# Substitutions in a minibinder against a bacterial DNA repair methyltransferase

Our target is a bacterial methylated-DNA--protein-cysteine methyltransferase: MKSLYTVMPSPLGAVTIQANDQGLLGIWFETCTTKPDDLGERDDQHAVLSQTVTQLEEYFSGLRNEFDLPLAATGTDFQTQVWHALTTIPYGETWSYQDLANAIGNPKAVRAVGLANGKNPISIVVPCHRVIGKSGKLTGYAGGVERKQRLLALEKGSPL

We start from this 88-residue minibinder: GDEEKLDLLEYIVWAYYPAIGMAKYQVRVNKRLFKERKAAGVLSKAEKRRFRRLIKEKKRNHKEWKKEYRKNKRRLRRHQRKMRRKNQ

Structure prediction before any mutation:
């Protein structure tokens, strides 16, 4: 299948968006490790890409809490199960990795869901940023930790 | 103890600072989207009210995040000074 892409600005840096004729393949910030080397052809007018740009701008502004986009990313059966469960985490809420493992019916798989969460190709729309450690402290992973915190702050809206 | 409190305060200050910038960005973008969509004639009366409420909300959020950031930065500086005195 032929891949198409576009790039948009955001308050968290440039965002690359990729789709095919079945739907959205990925959303990556500039430094994401899951971003492929070959994005296909740039097409700013492609319907899925254009819809995604509009909905992301609305999300960043706080106007939009939910997305209505066709998703076409592929992975292992386990990864797909985890990513589907992520889409059920409501805007402004967070789950623990244990909550995510419970949600897929595999409560012992906490480490495995964490790895699958980190392999998510569709940032924001598949909301891997809504899964945090039980302490609430974002530790370890440089670069991704700052963006994750900014997305969580965006969704919180006020400090309480 | 003192080290755990330092870690917590550092995390809070680090986490709250970007929220200020995001809220300010959201005020600017919603004003632009409102202006553009109003000029295009695509907004109902209810949608115009929603934009006005959202802009007001984001202005309030910006003010609140600045206040909480400044409060916690003062707490952090006070705690750092306390820890330095204990090490002298």
């Amino acid at each position: 299948m032929k891949s198409l892409y576009t790039v948009m600005p955001s308050p968290l840096g440039a965002v690359t968006i990729q789709a095919n004729d079945q739907g959205l393949l990925g959303i990556w910030f500039e430094t994401c490790t899951t971003k492929p080397d070959d994005l296909g052809e740039r097409d700013d007018q492609h319907a899925v890409l254009s819809q995604t740009v509009t909905q992301l701008e609305e999300y960043f502004s706080g106007l939009r809490n939910e997305f209505d986009l066709p998703l076409a990313a592929t992975g292992t059966d386990f990864q797909t199960q985890v990513w589907h469960a992520l889409t059920t985490i409501p805007y402004g809420e967070t789950w623990s990795y244990q909550d995510l493992a419970n949600a897929i019916g595999n409560p012992k798989a906490v480490r495995a869901v964490g790895l699958a969460n980190g392999k998510n190709p569709i940032s924001i729309v598949v909301p891997c940023h809504r899964v945090i450690g039980k302490s609430g402290k974002l530790t370890g992973y440089a670069g991704g930790v700052e963006r994750k915190q900014r997305l969580l702050a965006l969704e919180k809206g006020s400090p309480l | 103890g003192d080290e755990e409190k330092l870690d917590l305060l550092e995390y809070i200050v680090w986490a709250y600072y970007p929220a200020i910038g995001m809220a300010k960005y959201q005020v600017r973008v919603n004003k632009r989207l409102f202006k553009e969509r109003k000029a295009a004639g695509v907004l109902s009366k209810a949608e115009k009210r929603r934009f006005r409420r959202l802009i007001k909300e984001k202005k309030r959020n910006h003010k609140e995040w600045k206040k909480e950031y400044r409060k916690n930065k003062r707490r952090l500086r006070r705690h750092q000074r306390k820890m330095r005195r204990k090490n002298q």

Let's look at the site. The binder's first helix runs across target Pro11, Leu12, Glu57 to Ser61, and Glu146 to Leu154. Its second helix meets the target loops at Gly62 and Leu63 and at Gly157 to Pro159. All the structures and outcomes we will see are computed, not measured. Each variant is built on the running best and compared with it.

## Q26N

We begin with Q26N, which is predicted to be highly damaging. Binder Gln26 hydrogen-bonds to the backbone of target Phe60 and rests against Ser61. Asparagine keeps the amide but is one carbon shorter, perhaps too short to reach, and the complex can no longer be modelled with confidence.

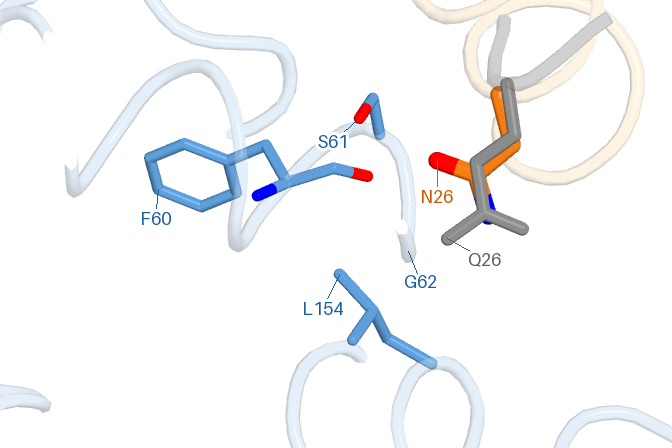
Q26N on the earlier pose near target Phe60 and Ser61, with the old side chain gray, the new one orange and target residues blue. Here and below, any dashes link polar atoms that lie close in one sampled model; the text follows the consensus of the predictions, so the two can differ.

## F51D

With F51D, the predicted effect is strongly negative. Binder Phe51 lies against target Leu63, whereas aspartate finds no lasting partner, probably because a charge suits that hydrocarbon surface poorly. The salt bridges to target Glu57 and Glu58 also disappear.

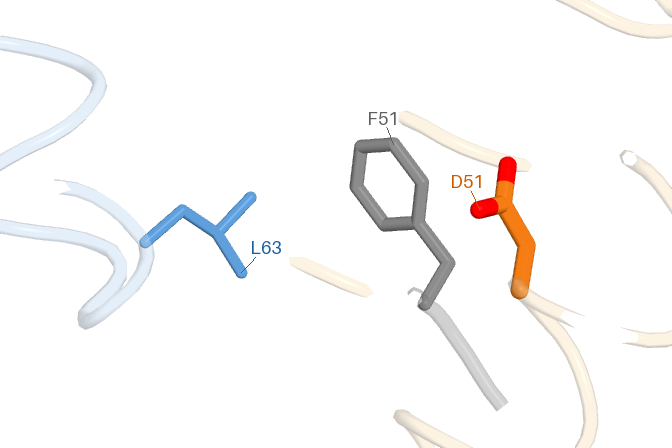
F51D beside target Leu63.

## A19R and Q26M

Together, A19R and Q26M are predicted to bind far more weakly, and no reliable pose emerges. Binder Ala19 has no stable contact to lose, while methionine cannot reproduce Gln26's hydrogen bond. We cannot separate their effects.

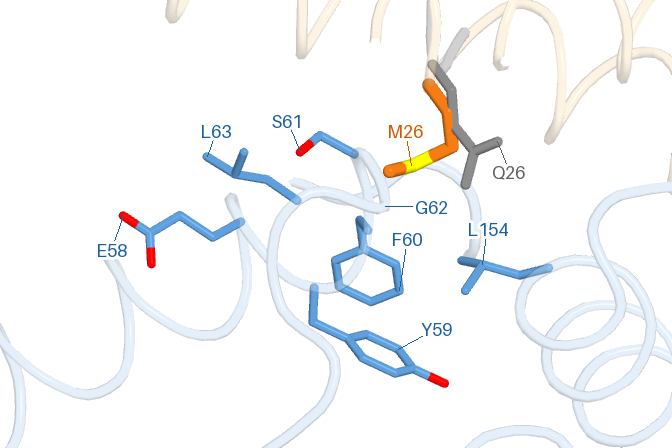
Q26M on the earlier pose, near target Phe60, Ser61 and Gly62.

## Y25I

Y25I is predicted to be very damaging. The ring of binder Tyr25 sits against target Pro11 and Phe60. Isoleucine is hydrophobic too, but presumably lacks the reach and flat face, and the binder's placement becomes uncertain.

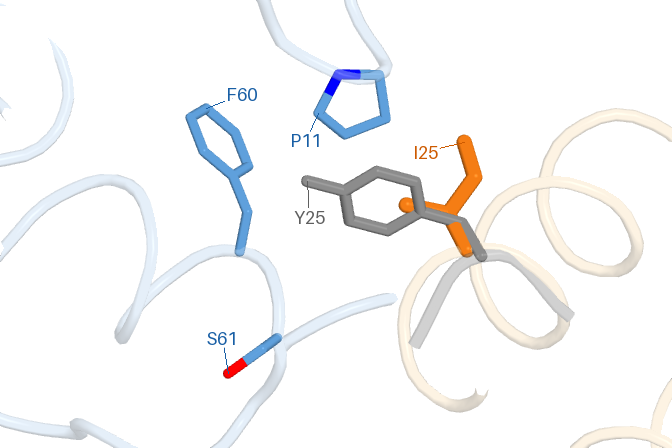
Y25I on the earlier pose, by target Pro11, Phe60 and Ser61.

## E64R

For E64R, the predicted effect is positive, and it becomes the running best. Binder Glu64 touches target Pro159, but arginine makes no consistent contact. Elsewhere, the second helix loses its hydrogen bonds to target Gly157, while binder Tyr11 and Ala15 meet target Leu160, and binder Tyr16 meets Pro159. The benefit may come indirectly, from the target's tail settling against the first helix.

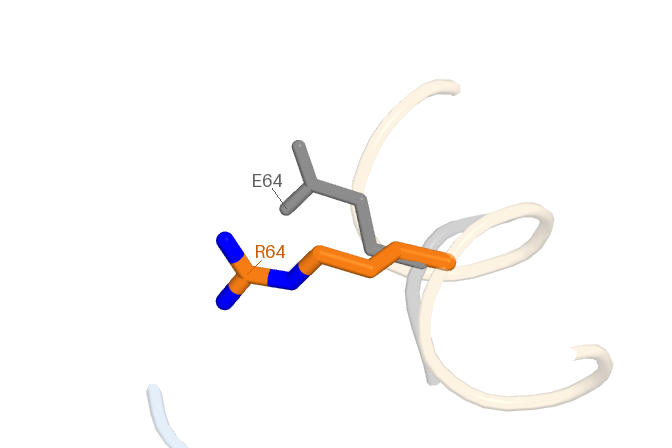
E64R, with the old binder laid onto the new pose and no target residue close enough to draw.

## Y11W and F51H

The pair Y11W and F51H has a strongly negative predicted effect, leaving no dependable model of the complex. Binder Tyr11 and Phe51 contact target Leu160 and Leu63, respectively. Tryptophan adds bulk and histidine adds polarity, and either could be responsible.

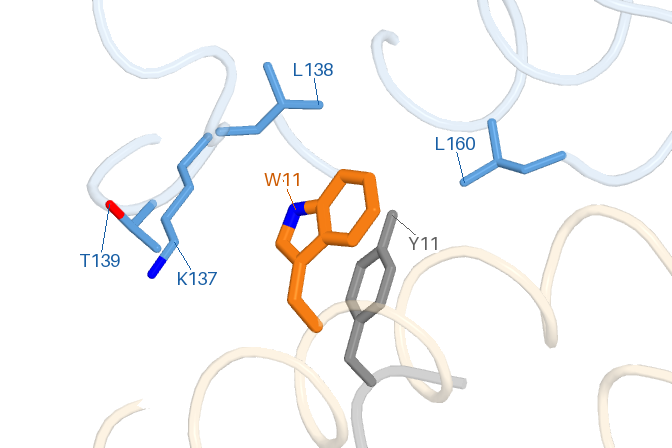
Y11W near target Leu138 and Leu160.

## V29Y

Next comes V29Y, predicted to bind much more weakly. Binder Val29 nestles against target Glu57 and Ser61. A tyrosine ring may simply not fit there, and the variant has no convincing pose.

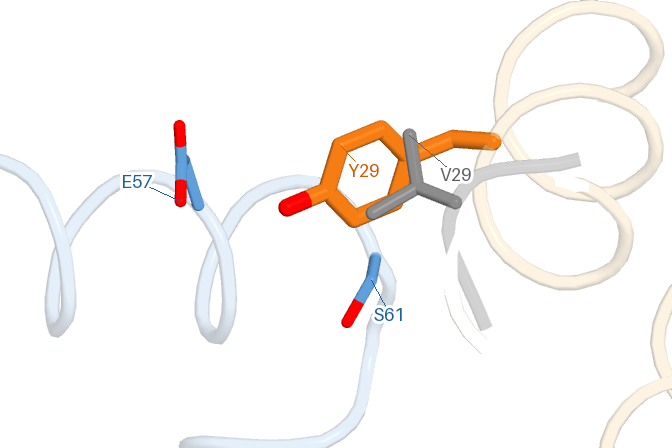
V29Y beside target Glu57 and Ser61.

## R37K

R37K is predicted to be severely damaging. Binder Arg37 forms a salt bridge with target Glu58. Lysine keeps the charge but not the contact; the pose shifts, and binder Tyr11 and Ala15 leave target Leu160. Arginine's longer reach and broad guanidinium group probably matter.

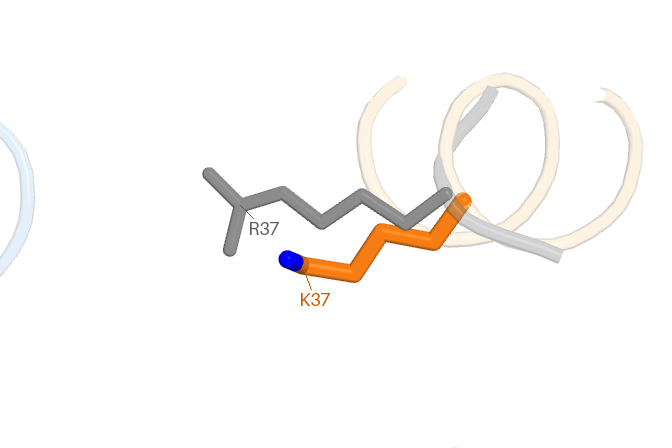
R37K, with the old binder laid onto the new pose and no target residue near enough to show.

## M22S and N30Y

Combining M22S with N30Y gives a large negative predicted effect and no trustworthy pose. Binder Met22 covers target Pro11, Leu12 and Leu154, and binder Asn30 hydrogen-bonds to the backbone of target Ser61. Serine offers little hydrophobic surface and tyrosine replaces a compact amide, so both are suspects.

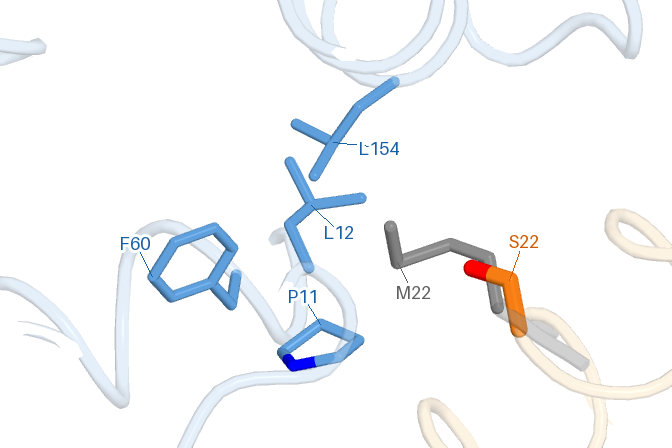
M22S on the earlier pose, among target Pro11, Leu12, Phe60 and Leu154.

## Y11F and F51L

The variant with Y11F and F51L is predicted to bind more tightly, so we carry both forward. The new side chains keep their partners, target Leu160 and Leu63, and both offer pure hydrocarbon to those leucines. Binder Ala15 gains target Pro159, binder Tyr16 gains Leu160, and binder Asn30 adds a hydrogen bond to Ser61. Neither substitution can claim the credit alone.

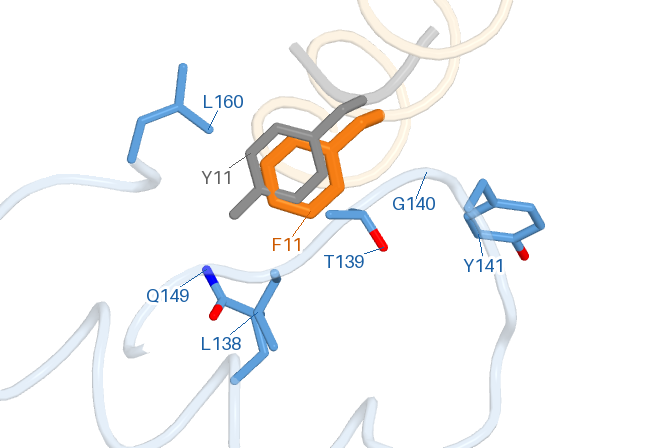
Y11F near target Leu138, Tyr141, Gln149 and Leu160.

## R37M

For R37M, the prediction is much weaker binding, with the pose left unresolved. Methionine is long but neutral and cannot form binder Arg37's salt bridge to target Glu58. Together with lysine, this suggests a need for arginine specifically.

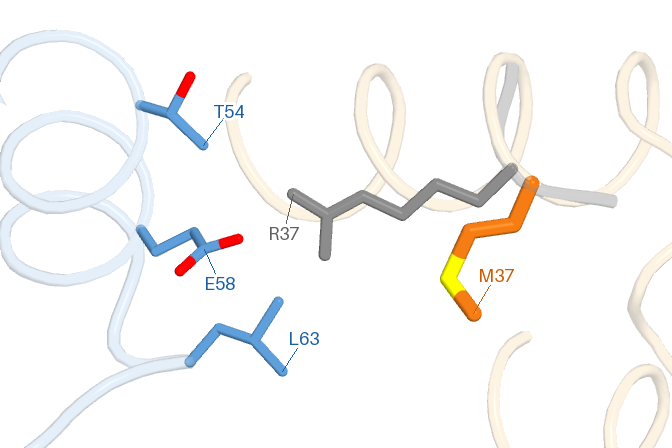
R37M on the earlier pose, near target Thr54, Glu58 and Leu63.

## E10Y and A19L

E10Y with A19L is predicted to be damaging. Binder Glu10 only grazes target Tyr141, and its replacement holds no contact. Binder Leu19 touches target Pro159, as alanine now does, but binder Phe11, Ala15 and Tyr16 lose contacts with the tail. Crowding by leucine is plausible, though not isolated here.

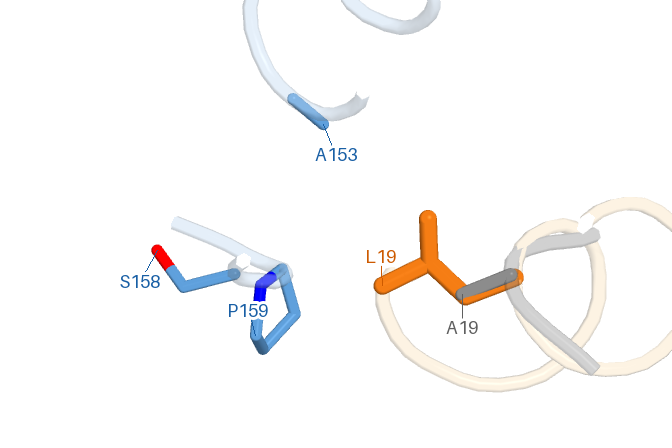
A19L beside target Ala153, Ser158 and Pro159.

## F11Y and Q26N

The predicted effect of F11Y plus Q26N is sharply negative, and no pose is credible. This restores a hydroxyl near target Leu160 and shortens the amide that bonds to target Phe60. Our earlier result with Q26N alone suggests it could account for the loss.

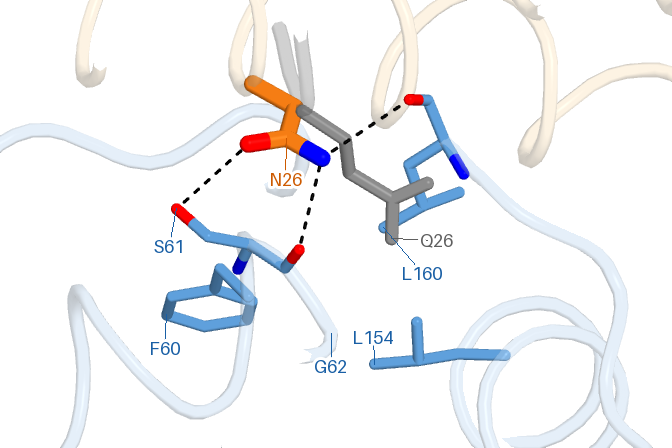
Q26N near target Phe60, Ser61, Gly62 and Leu154.

## E10M and L51F

With E10M and L51F, the design is predicted to bind more weakly. Binder Met10 loses the marginal touch on target Tyr141, while binder Phe51 still meets target Leu63. Binder Ala15 and Tyr16 give up their recently gained tail contacts. Leucine may be preferable at 51, but E10M clouds the comparison.

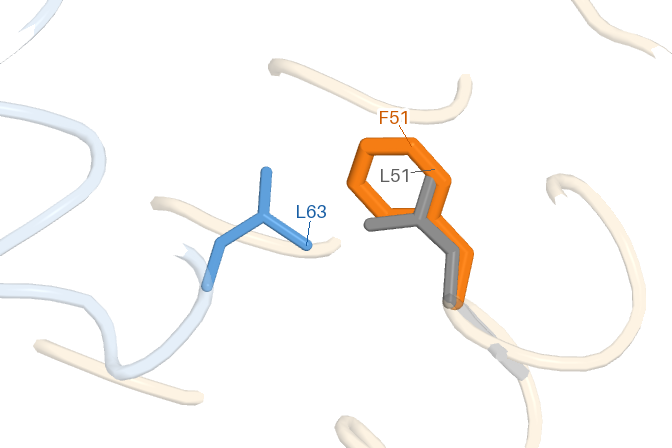
L51F beside target Leu63.

## Y25K and L33M

Y25K and L33M together are predicted to be highly damaging, and the binder cannot be placed reliably. Binder Leu33 only brushes target Glu57, Glu58, Ser61 and Leu63. Lysine removes the ring from target Pro11 and Phe60, as isoleucine did, making Y25K the likelier cause.

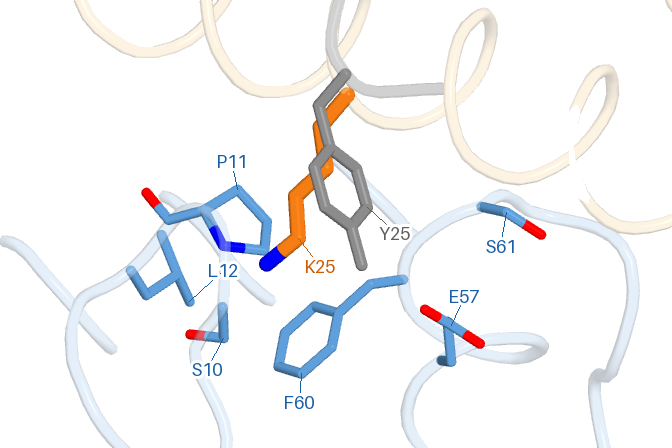
Y25K on the earlier pose, near target Pro11, Glu57 and Phe60.

## P18H

P18H is predicted to be advantageous and joins the running best. Both proline and histidine lie against target Arg150, while binder Ala15 loses target Leu160 and binder Met22 loses Leu12. These contacts don't explain the gain. Removing a proline may allow a more regular helix.

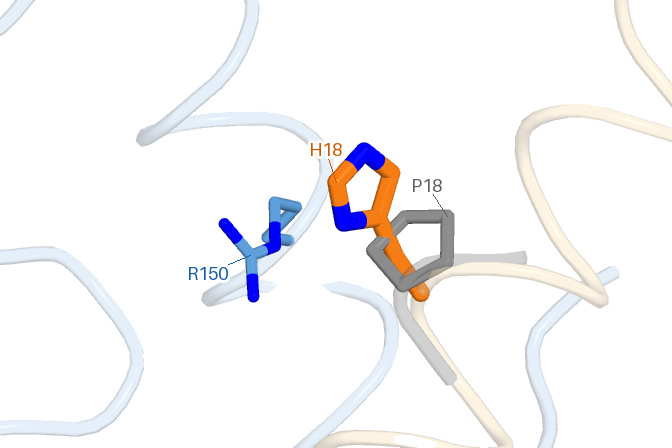
P18H beside target Arg150.

## W14N

W14N is predicted to be tolerated, with essentially no change, and we keep the running best. Binder Trp14 spreads over target Glu146, Gln149 and Arg150, whereas asparagine just skims Glu146. A new hydrogen bond from binder His18 to that glutamate may compensate.

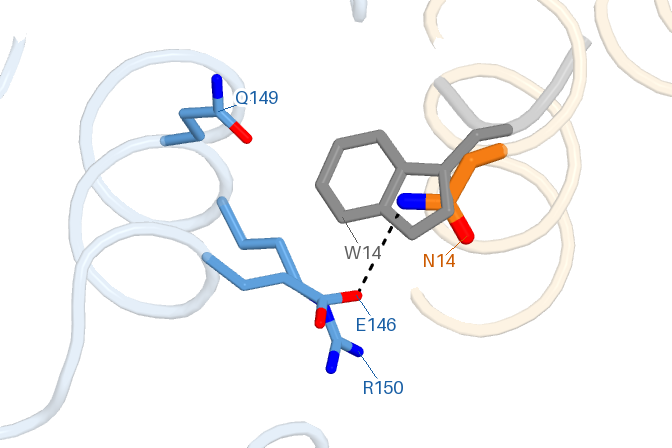
W14N near target Glu146, Gln149 and Arg150.

## A19K

A19K is predicted to bind far more weakly. Binder Lys19 keeps alanine's contact with target Pro159 and adds a hydrogen bond to the Ser158 backbone. Yet binder Phe11, Trp14 and Ala15 lose target Leu160, Gln149 and Pro159, respectively. As with leucine, a longer side chain may displace the tail.

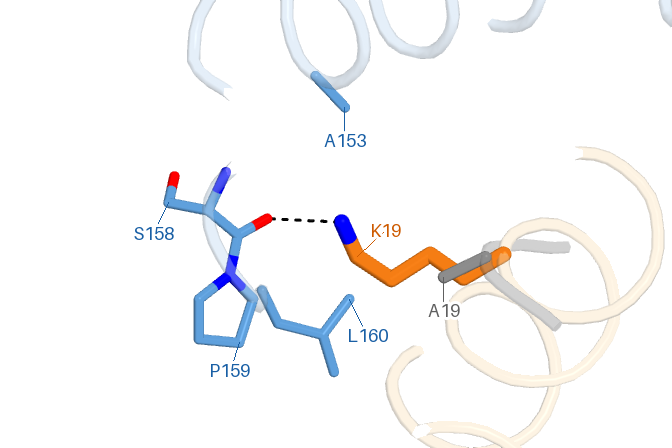
A19K near target Ala153, Ser158, Pro159 and Leu160.

## The overall best design

The best design carries Y11F, P18H, F51L and E64R. It has a confidently modelled interface and is predicted to bind far more tightly than the start.

Here is its sequence: GDEEKLDLLEFIVWAYYHAIGMAKYQVRVNKRLFKERKAAGVLSKAEKRRLRRLIKEKKRNHKRWKKEYRKNKRRLRRHQRKMRRKNQ

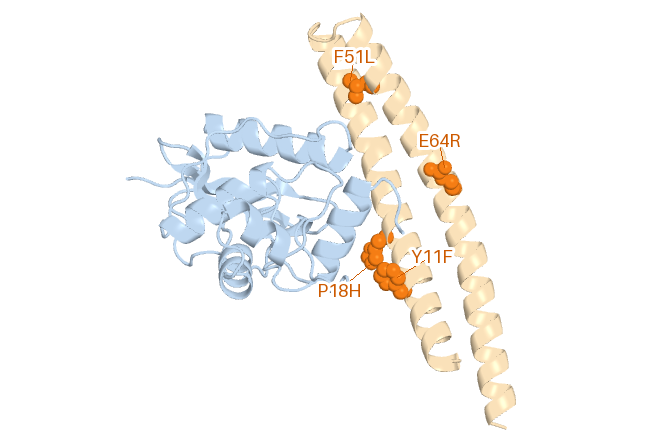
The final complex, with the target pale blue, the binder pale orange and side chains that differ from the start as orange spheres.

## What this target wants

Along the first helix, the predictions favor an aromatic Tyr25 against target Pro11 and Phe60, Gln26 reaching the Phe60 backbone, a compact Val29, and Arg37 paired with target Glu58. Binder Met22, Asn30 and Arg32 complete this surface with hydrophobic contact, hydrogen bonding and a salt bridge, though none is tested alone. Target Leu63 appears to suit a hydrophobic partner such as binder Leu51.

Around target Pro159 and Leu160, the predictions favor binder Phe11 and Tyr16 alongside small Ala15 and Ala19. They also prefer histidine to proline at binder position 18 and arginine to glutamate at 64, while 14 accepts a much smaller residue.

They argue against bulk at binder positions 19 and 29, a negative charge at 51, a shorter amide at 26, and loss of the ring at 25 or the arginine at 37.